# Design review: a minibinder for ribulose-phosphate 3-epimerase

The binder covers a mostly helical surface near the C-terminus of ribulose-phosphate 3-epimerase from Bacillota. Small hydrophobic side chains and a tyrosine lie there among lysines, arginines and glutamates, with a histidine at the end of the chain.

Target sequence: MIIEPSLLNANTYDIKNNLNEIKESGINYLHIDVMDGHFVPSQAFGPNTINDLKKNTDFILDVHLMIENPENYISDYRNADIITVHYEATRHLFRNIQMIKSLGIKVGVAINPATPICVINDILPLVDRILVMTINPGVSNQLFIREMSRKISELVNRKEENNFHYDIEVDGNITNETIKECIVAGASIFVSGGYIFNGDSIKNRINSLIKAGEKYEH

The starting binder is a helical protein of 70 residues: GRLERQKRYYREIRRWLRRNGDVERFIDYIRANDDGDLSAEAAFALVRDFAREHLPGEAELMALVRALDQ

Structure prediction before any mutation:
Amino acid sequence: MIIEPSLLNANTYDIKNNLNEIKESGINYLHIDVMDGHFVPSQAFGPNTINDLKKNTDFILDVHLMIENPENYISDYRNADIITVHYEATRHLFRNIQMIKSLGIKVGVAINPATPICVINDILPLVDRILVMTINPGVSNQLFIREMSRKISELVNRKEENNFHYDIEVDGNITNETIKECIVAGASIFVSGGYIFNGDSIKNRINSLIKAGEKYEH
Amino acid sequence: GRLERQKRYYREIRRWLRRNGDVERFIDYIRANDDGDLSAEAAFALVRDFAREHLPGEAELMALVRALDQ
């Protein structure tokens, strides 16, 4: 299993110390939420954040583009290790996948809670990751949407039946309780923000996610 | 060994549940019975107990459960 702390919930004043604590916890991935205020009702990080992190750290950078018409911006994020675009954010999903691949970057496709898997059937063999949102993206203070476990399990079945190669990522209120549900359903990549950063210790919260998930990781 | 058989059980039970559309029922059972303090062995026992109690009459699954206990 892969734990990806979401930088969105880090202490902006103290990001460097937060990143040091994450690295000391044995985590090598960061999840970077890019939000434009149009696809989602919030604004966050841009290209300069990815460029600074790439220049100054050895983290694997998983960039989550929650932006409308992401095809206009993909090249600005070329320092990412993974770029994920939303199906719902573009009329040109196939072209976005081609653009990301042409930069030598791993490609993910995200789907919102209301979006059924059948709308992305034809791109499943082309991607490295499917991100199943377990909350509405870009909105605070949400409960984990437990019905998304069915979507996760369906993606596992399709991967096994067709010999596809994507991994299943989840993002939205991932805690030591909800990670168990996601890993049992078949997710392998876990984005956690508020749970990691709003606790008493980043290290203790990361360890609690690992302990809760590894019991079911078979 | 015993641990490797238990891991095989777990994988096969989960695969069966996913293919038969019962994964949500299993997740609900885990949520109700694992409050975060369970050991790995106790978590495995939870999975085994779910299969025996909530899936009676699934002969293929029960044969697998019995075969892997040996």

All structures and effects on binding described here come from a predictive model, and none has been measured in a laboratory. Each variant is compared with the parent, the best design up to that point. Substitutions are always in the binder, and residues numbered above 70 belong to the target.

## The loop after helix 2 and the target's C-terminus

D34E/G36S/L38F alters the binder loop that follows helix 2. D34 forms salt bridges with target K180 and K215 and a hydrogen bond with Y216, while its backbone also bonds to K180. G36 grazes both lysines, and the backbone of L38 bonds to K215. The variant ranks lower, and the model cannot place it reliably. Glutamate may be too long to reproduce the aspartate's contacts, although the other substitutions could contribute.

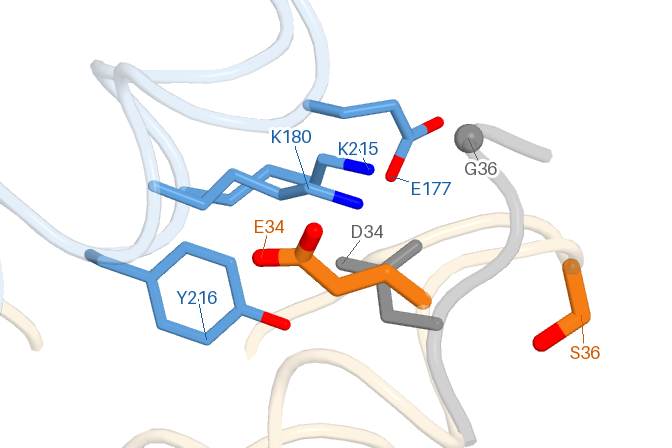
D34E and G36S are overlaid on the parent's pose near target K180, K215 and Y216, with old side chains gray, new ones orange and target residues blue. In every panel, a dashed line is a polar contact in that particular model; a bond that most other predictions lack is treated as absent in the text.

D34W changes only the aspartate that bridges the two lysines. It is predicted to be deleterious, and no dependable pose emerges. A bulky, neutral indole cannot form salt bridges, which probably accounts for the loss.

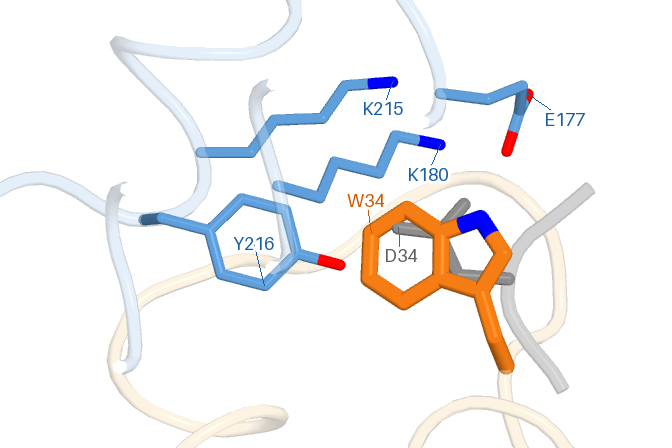
D34W is shown with target E177, K180, K215 and Y216.

K7G/R11F/A40L replaces two helix 1 residues that rest against target H218 and a helix 3 alanine that brushes K215. The set is predicted to be neutral and is not carried forward. G7 and F11 largely let go of H218, while L40 packs against K215 and the backbone of binder D37 bonds to it. The R14–H218 and D34–K180 hydrogen bonds and the E24–R150 salt bridge disappear. Gains may offset losses, or these contacts may be worth little.

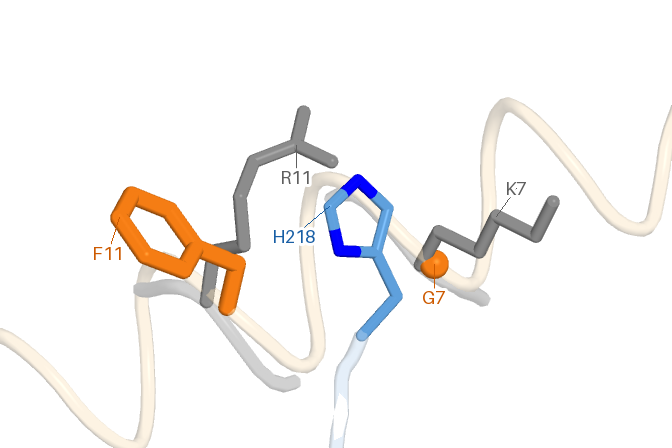
R11F and K7G appear beside target H218.

In Y10F/R11H/R15L/I30L, the original helix 1 residues meet target Y216 and H218 (Y10), H218 (R11) and, faintly, E160 (R15). I30, on helix 2, lies against V184 and Y216. Predicted affinity is lower, and the pose is uncertain. Losing the tyrosine hydroxyl or moving the branch at position 30 could matter, but the effects cannot be separated.

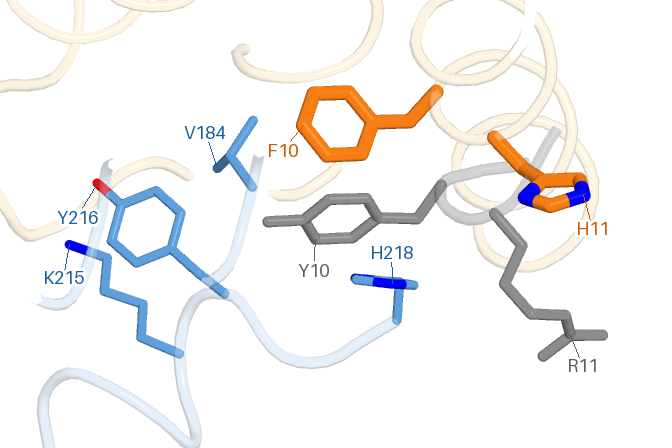
Y10F and R11H are drawn with target V184, K215, Y216 and H218.

D34R reverses the charge of the loop residue paired with target K180 and K215. By the model, this variant is less likely to bind. It has no trustworthy pose, plausibly because the lysines lose their partner and face another positive charge.

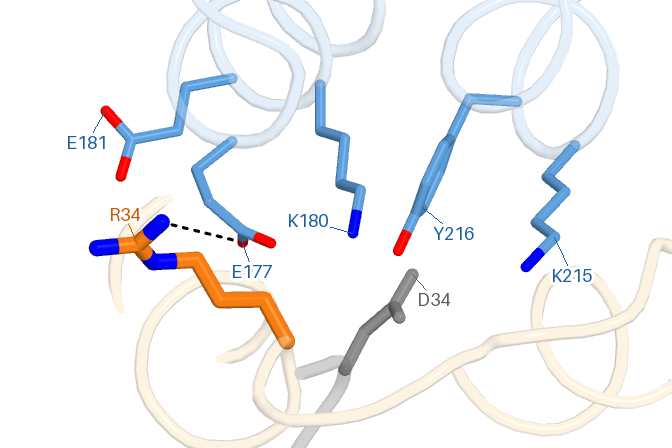
D34R is shown with target K180, E181, K215 and Y216.

D34N turns the same bridging carboxylate into an amide of nearly equal size. The variant is inferior by the score, with no well-defined placement. Asparagine can still form hydrogen bonds, so the result suggests that the negative charge itself matters.

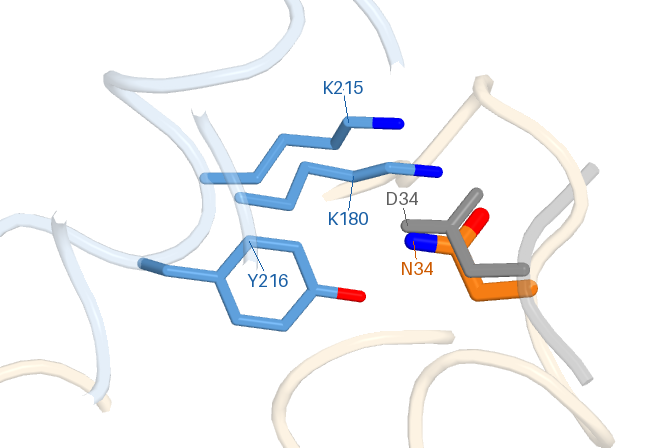
D34N is overlaid on the parent's pose beside target K180, K215 and Y216.

K7E/D34K/S39Y reverses charges at the H218 contact and the lysine bridge, and enlarges a loop serine that skims target K215. It ranks lower, and its contacts cannot be read with confidence. Given the single substitutions at position 34, D34K is the likeliest cause.

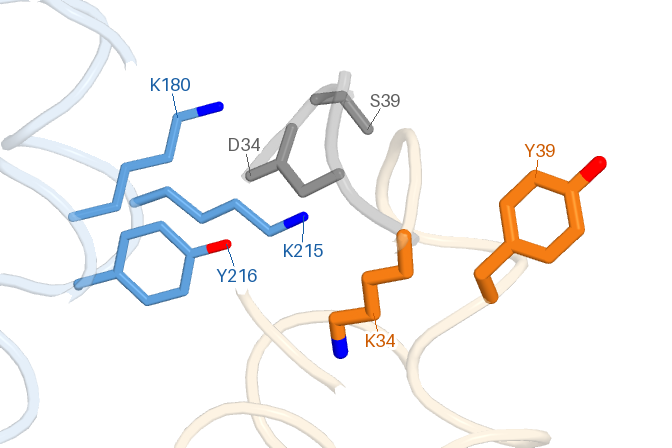
D34K and S39Y appear with target K180, K215 and Y216.

## Helix 2 and the surface around target V184

F26I replaces a helix 2 ring that rests on target V184. The substitution is predicted to be deleterious and leaves the binding mode unresolved. Hydrophobicity alone seems insufficient here, perhaps because the shorter, β-branched isoleucine lacks the ring's reach and flat face.

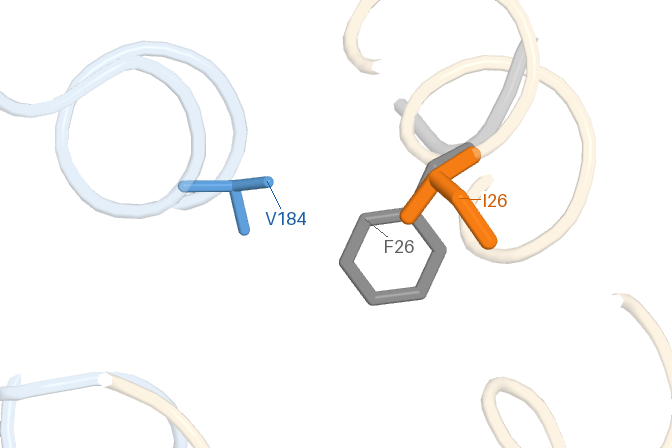
F26I is shown next to target V184.

Y10E/R19L/I27K/L38H spans the interface. In the parent, Y10 contacts target Y216 and H218, R19 on helix 1 pairs with E160, I27 on helix 2 leans on E181, and the L38 backbone bonds to K215. Predicted affinity is lower, and no convincing complex results. Placing charges at two packing positions while removing a salt bridge may be costly, though no single cause is isolated.

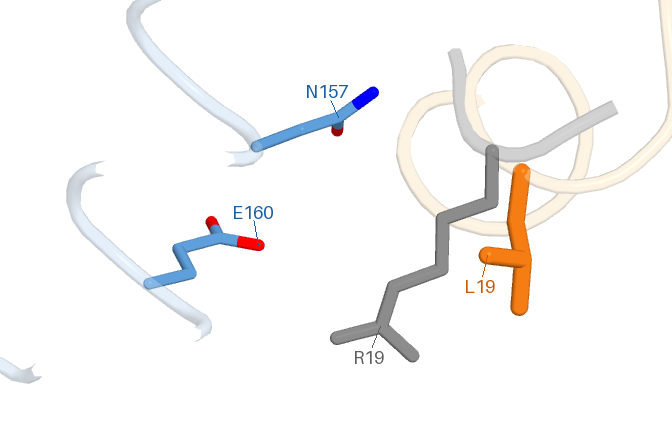
R19L is overlaid on the parent's pose near target N157 and E160.

R11T/V23L/I30W/D34Y changes the H218 contact at position 11, the packing of I30 against V184 and Y216, and the loop aspartate. It also enlarges V23, a helix 2 residue just within reach of target S153, V184 and A185. The variant ranks lower and cannot be positioned reliably. Losing D34 could be enough to explain this, and tryptophan may add crowding.

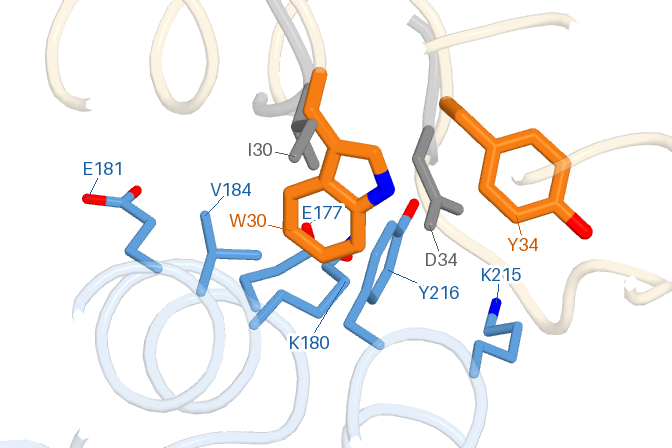
D34Y and I30W are overlaid on the parent's pose with target K180, V184, K215 and Y216.

E24A/I30T/A43R replaces the helix 2 partner of target R150, the isoleucine over V184 and Y216, and a helix 3 alanine set against K215 and Y216. The model finds it less likely to bind and offers no firm pose. A lost salt bridge, a more polar position 30 and a long cation beside K215 are all plausible penalties. The starting design remains the parent.

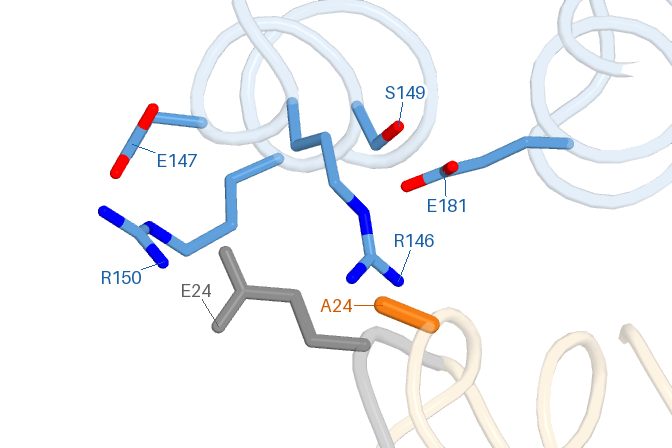
E24A is drawn with target R146, S149, R150 and E181.

## Contacts along target V184, K215 and H218

K7Y/F26Y/G36S/L38G puts tyrosines at the contacts with target H218 and V184. In the loop, it replaces the glycine that grazes K180 and K215 and the leucine whose backbone bonds to K215. The variant ranks far higher and becomes the parent.

Y7 and Y26 keep their predecessors' partners, S36 has no stable contact, and G38 only brushes K215. D34 loses its backbone bond to K180. These contacts do not explain the gain. Glycine at position 38 may let the loop adopt a more favorable shape, but it is not tested alone.

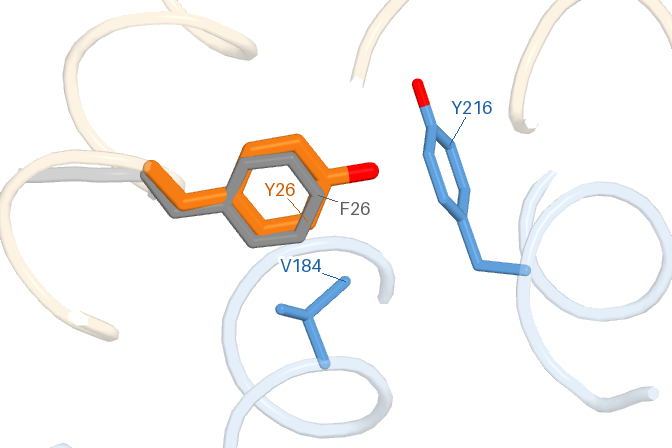
F26Y is shown with target V184 and Y216.

R14V shortens a helix 1 arginine that lies against target V184 and bonds to the backbone of Y216. Predicted affinity is higher, and the substitution is carried forward. V14 itself scarcely reaches V184. However, binder R18, a helical turn away, gives up its salt bridge with E160 to pack against A185 and bond to the backbones of V184 and A185. The smaller side chain probably helps by making room for this arrangement.

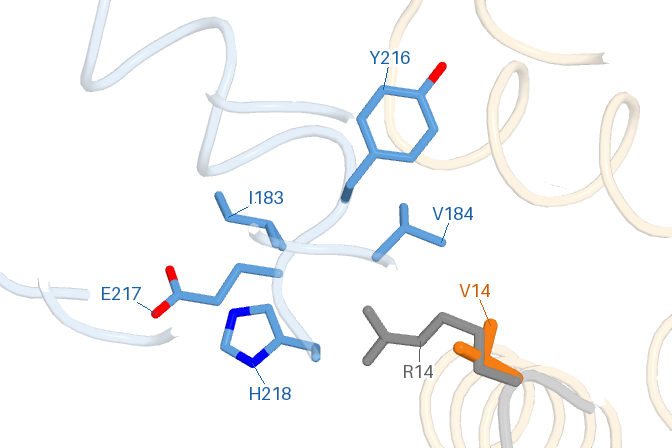
R14V appears with target I183, V184, Y216 and H218.

Y7K/Y26F/S36G restores three starting residues. In the parent, Y7 rests on target H218, Y26 rests on V184, and S36 lightly touches K180 and K215. The variant is superior by the score and takes over as parent.

K7 and F26 hold the same partners, while G36 makes no lasting contact. Binder Y10 gains packing against Y216 and H218, D34 shifts its packing from Y216 to K180, and E24 loses a hydrogen bond to S153. Since undoing these three substitutions together helps, L38G is the likely source of the earlier large gain.

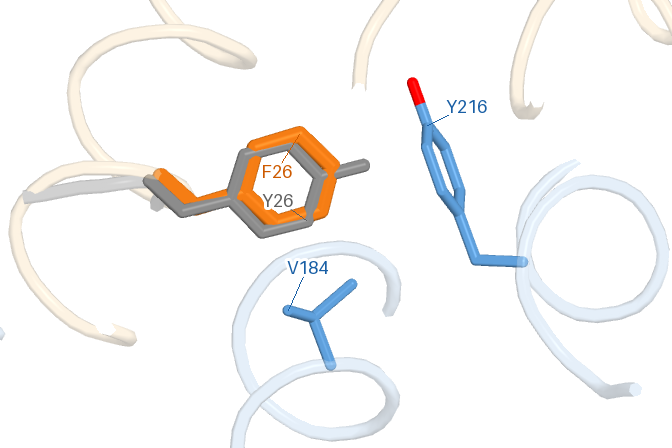
Y26F is drawn beside target V184 and Y216.

## The charged rim and helix 3

K7R/D28A/G38D changes the lysine on target H218, the helix 2 aspartate paired with R146, and the loop glycine near K215. It ranks far lower. The binder shifts, none of the new residues keeps steady contact, and E160 loses its packing with binder R15 and its salt bridge with R19. Removing the D28 salt bridge or restricting the loop could each be responsible.

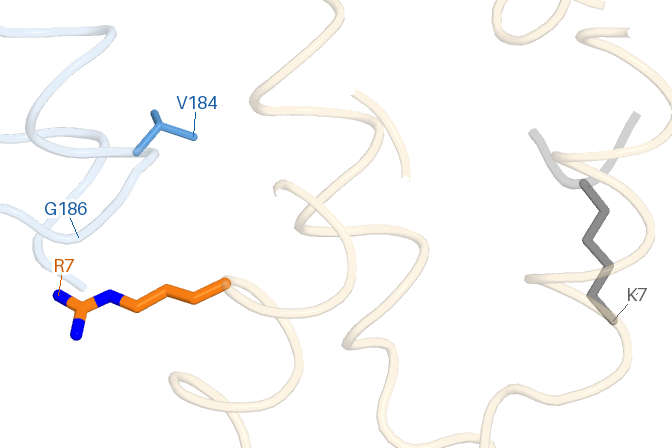
K7R is shown near target V184 and G186, with the parent overlaid on the variant's pose.

A43L enlarges the helix 3 alanine that sits against target K215 and Y216. It is predicted to be strongly deleterious. L43 touches Y216 but no longer packs against K215. Binder Y10 loses its packing with Y216, and D34 loses both its packing and its salt bridge with K180. The extra bulk probably pries neighboring contacts apart.

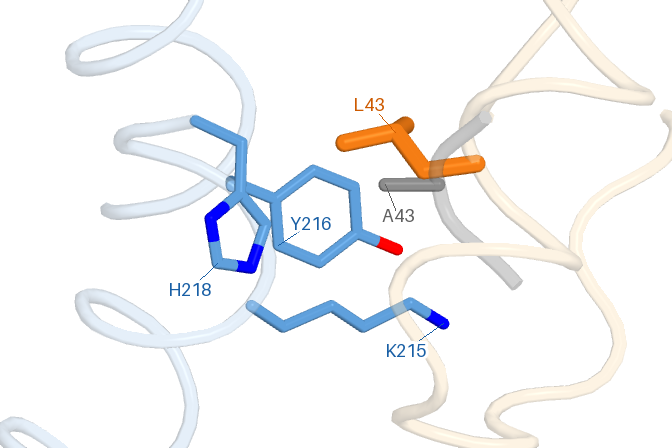
A43L appears with target K215, Y216 and H218.

Y10V/R15V/R31Y replaces the ring on target Y216 and H218 along with two arginines. R15 pairs with E160, while R31 on helix 2 pairs with E181 and lies against the like-charged R146. By the model, the variant is far less likely to bind, and its placement is uncertain. Any relief of repulsion near R146 seems outweighed by the loss of aromatic packing and salt bridges.

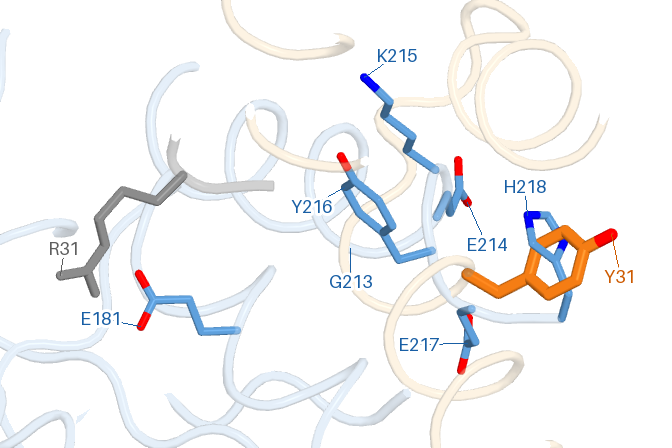
R31Y is overlaid on the parent's pose with target E181, K215, Y216 and H218.

## The whole interface

The best design is the parent produced by Y7K/Y26F/S36G. It differs from the start only by R14V/L38G, ranks far higher, and has a confidently predicted interface.

Final sequence: GRLERQKRYYREIVRWLRRNGDVERFIDYIRANDDGDGSAEAAFALVRDFAREHLPGEAELMALVRALDQ

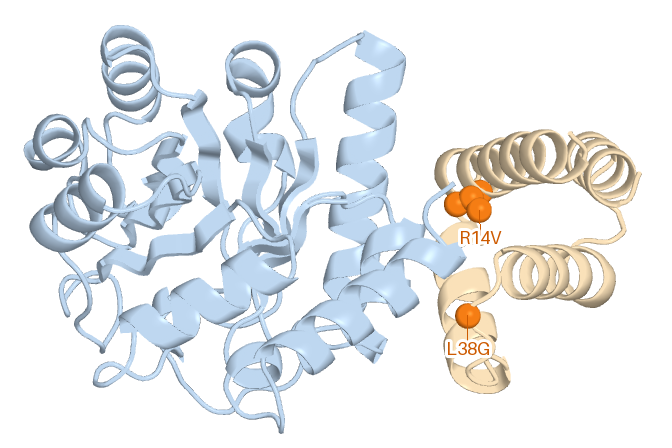
The final complex shows the target in pale blue and the binder in pale orange, with side chains that differ from the start as orange spheres.

The predictions favor an aspartate at binder position 34, bridging target K180 and K215 and bonding to Y216. They also favor an aromatic ring at position 26 over V184, a small residue at 43 against K215 and Y216, and valine over arginine at 14, which appears to let R18 reach the target backbone. Single substitutions support each of these preferences, whereas the case for glycine at 38 is indirect.

Binder Y10, I27 and I30 complete the packing around V184 and Y216. At the rim, R15 and R19 pair with target E160, D28 with R146, and R31 with E181. These residues are changed only in groups, so their individual worth is uncertain, while positions 7 and 11 appear more tolerant. The predictions argue most directly against a neutral or positive residue at 34, isoleucine at 26 and added bulk at 43.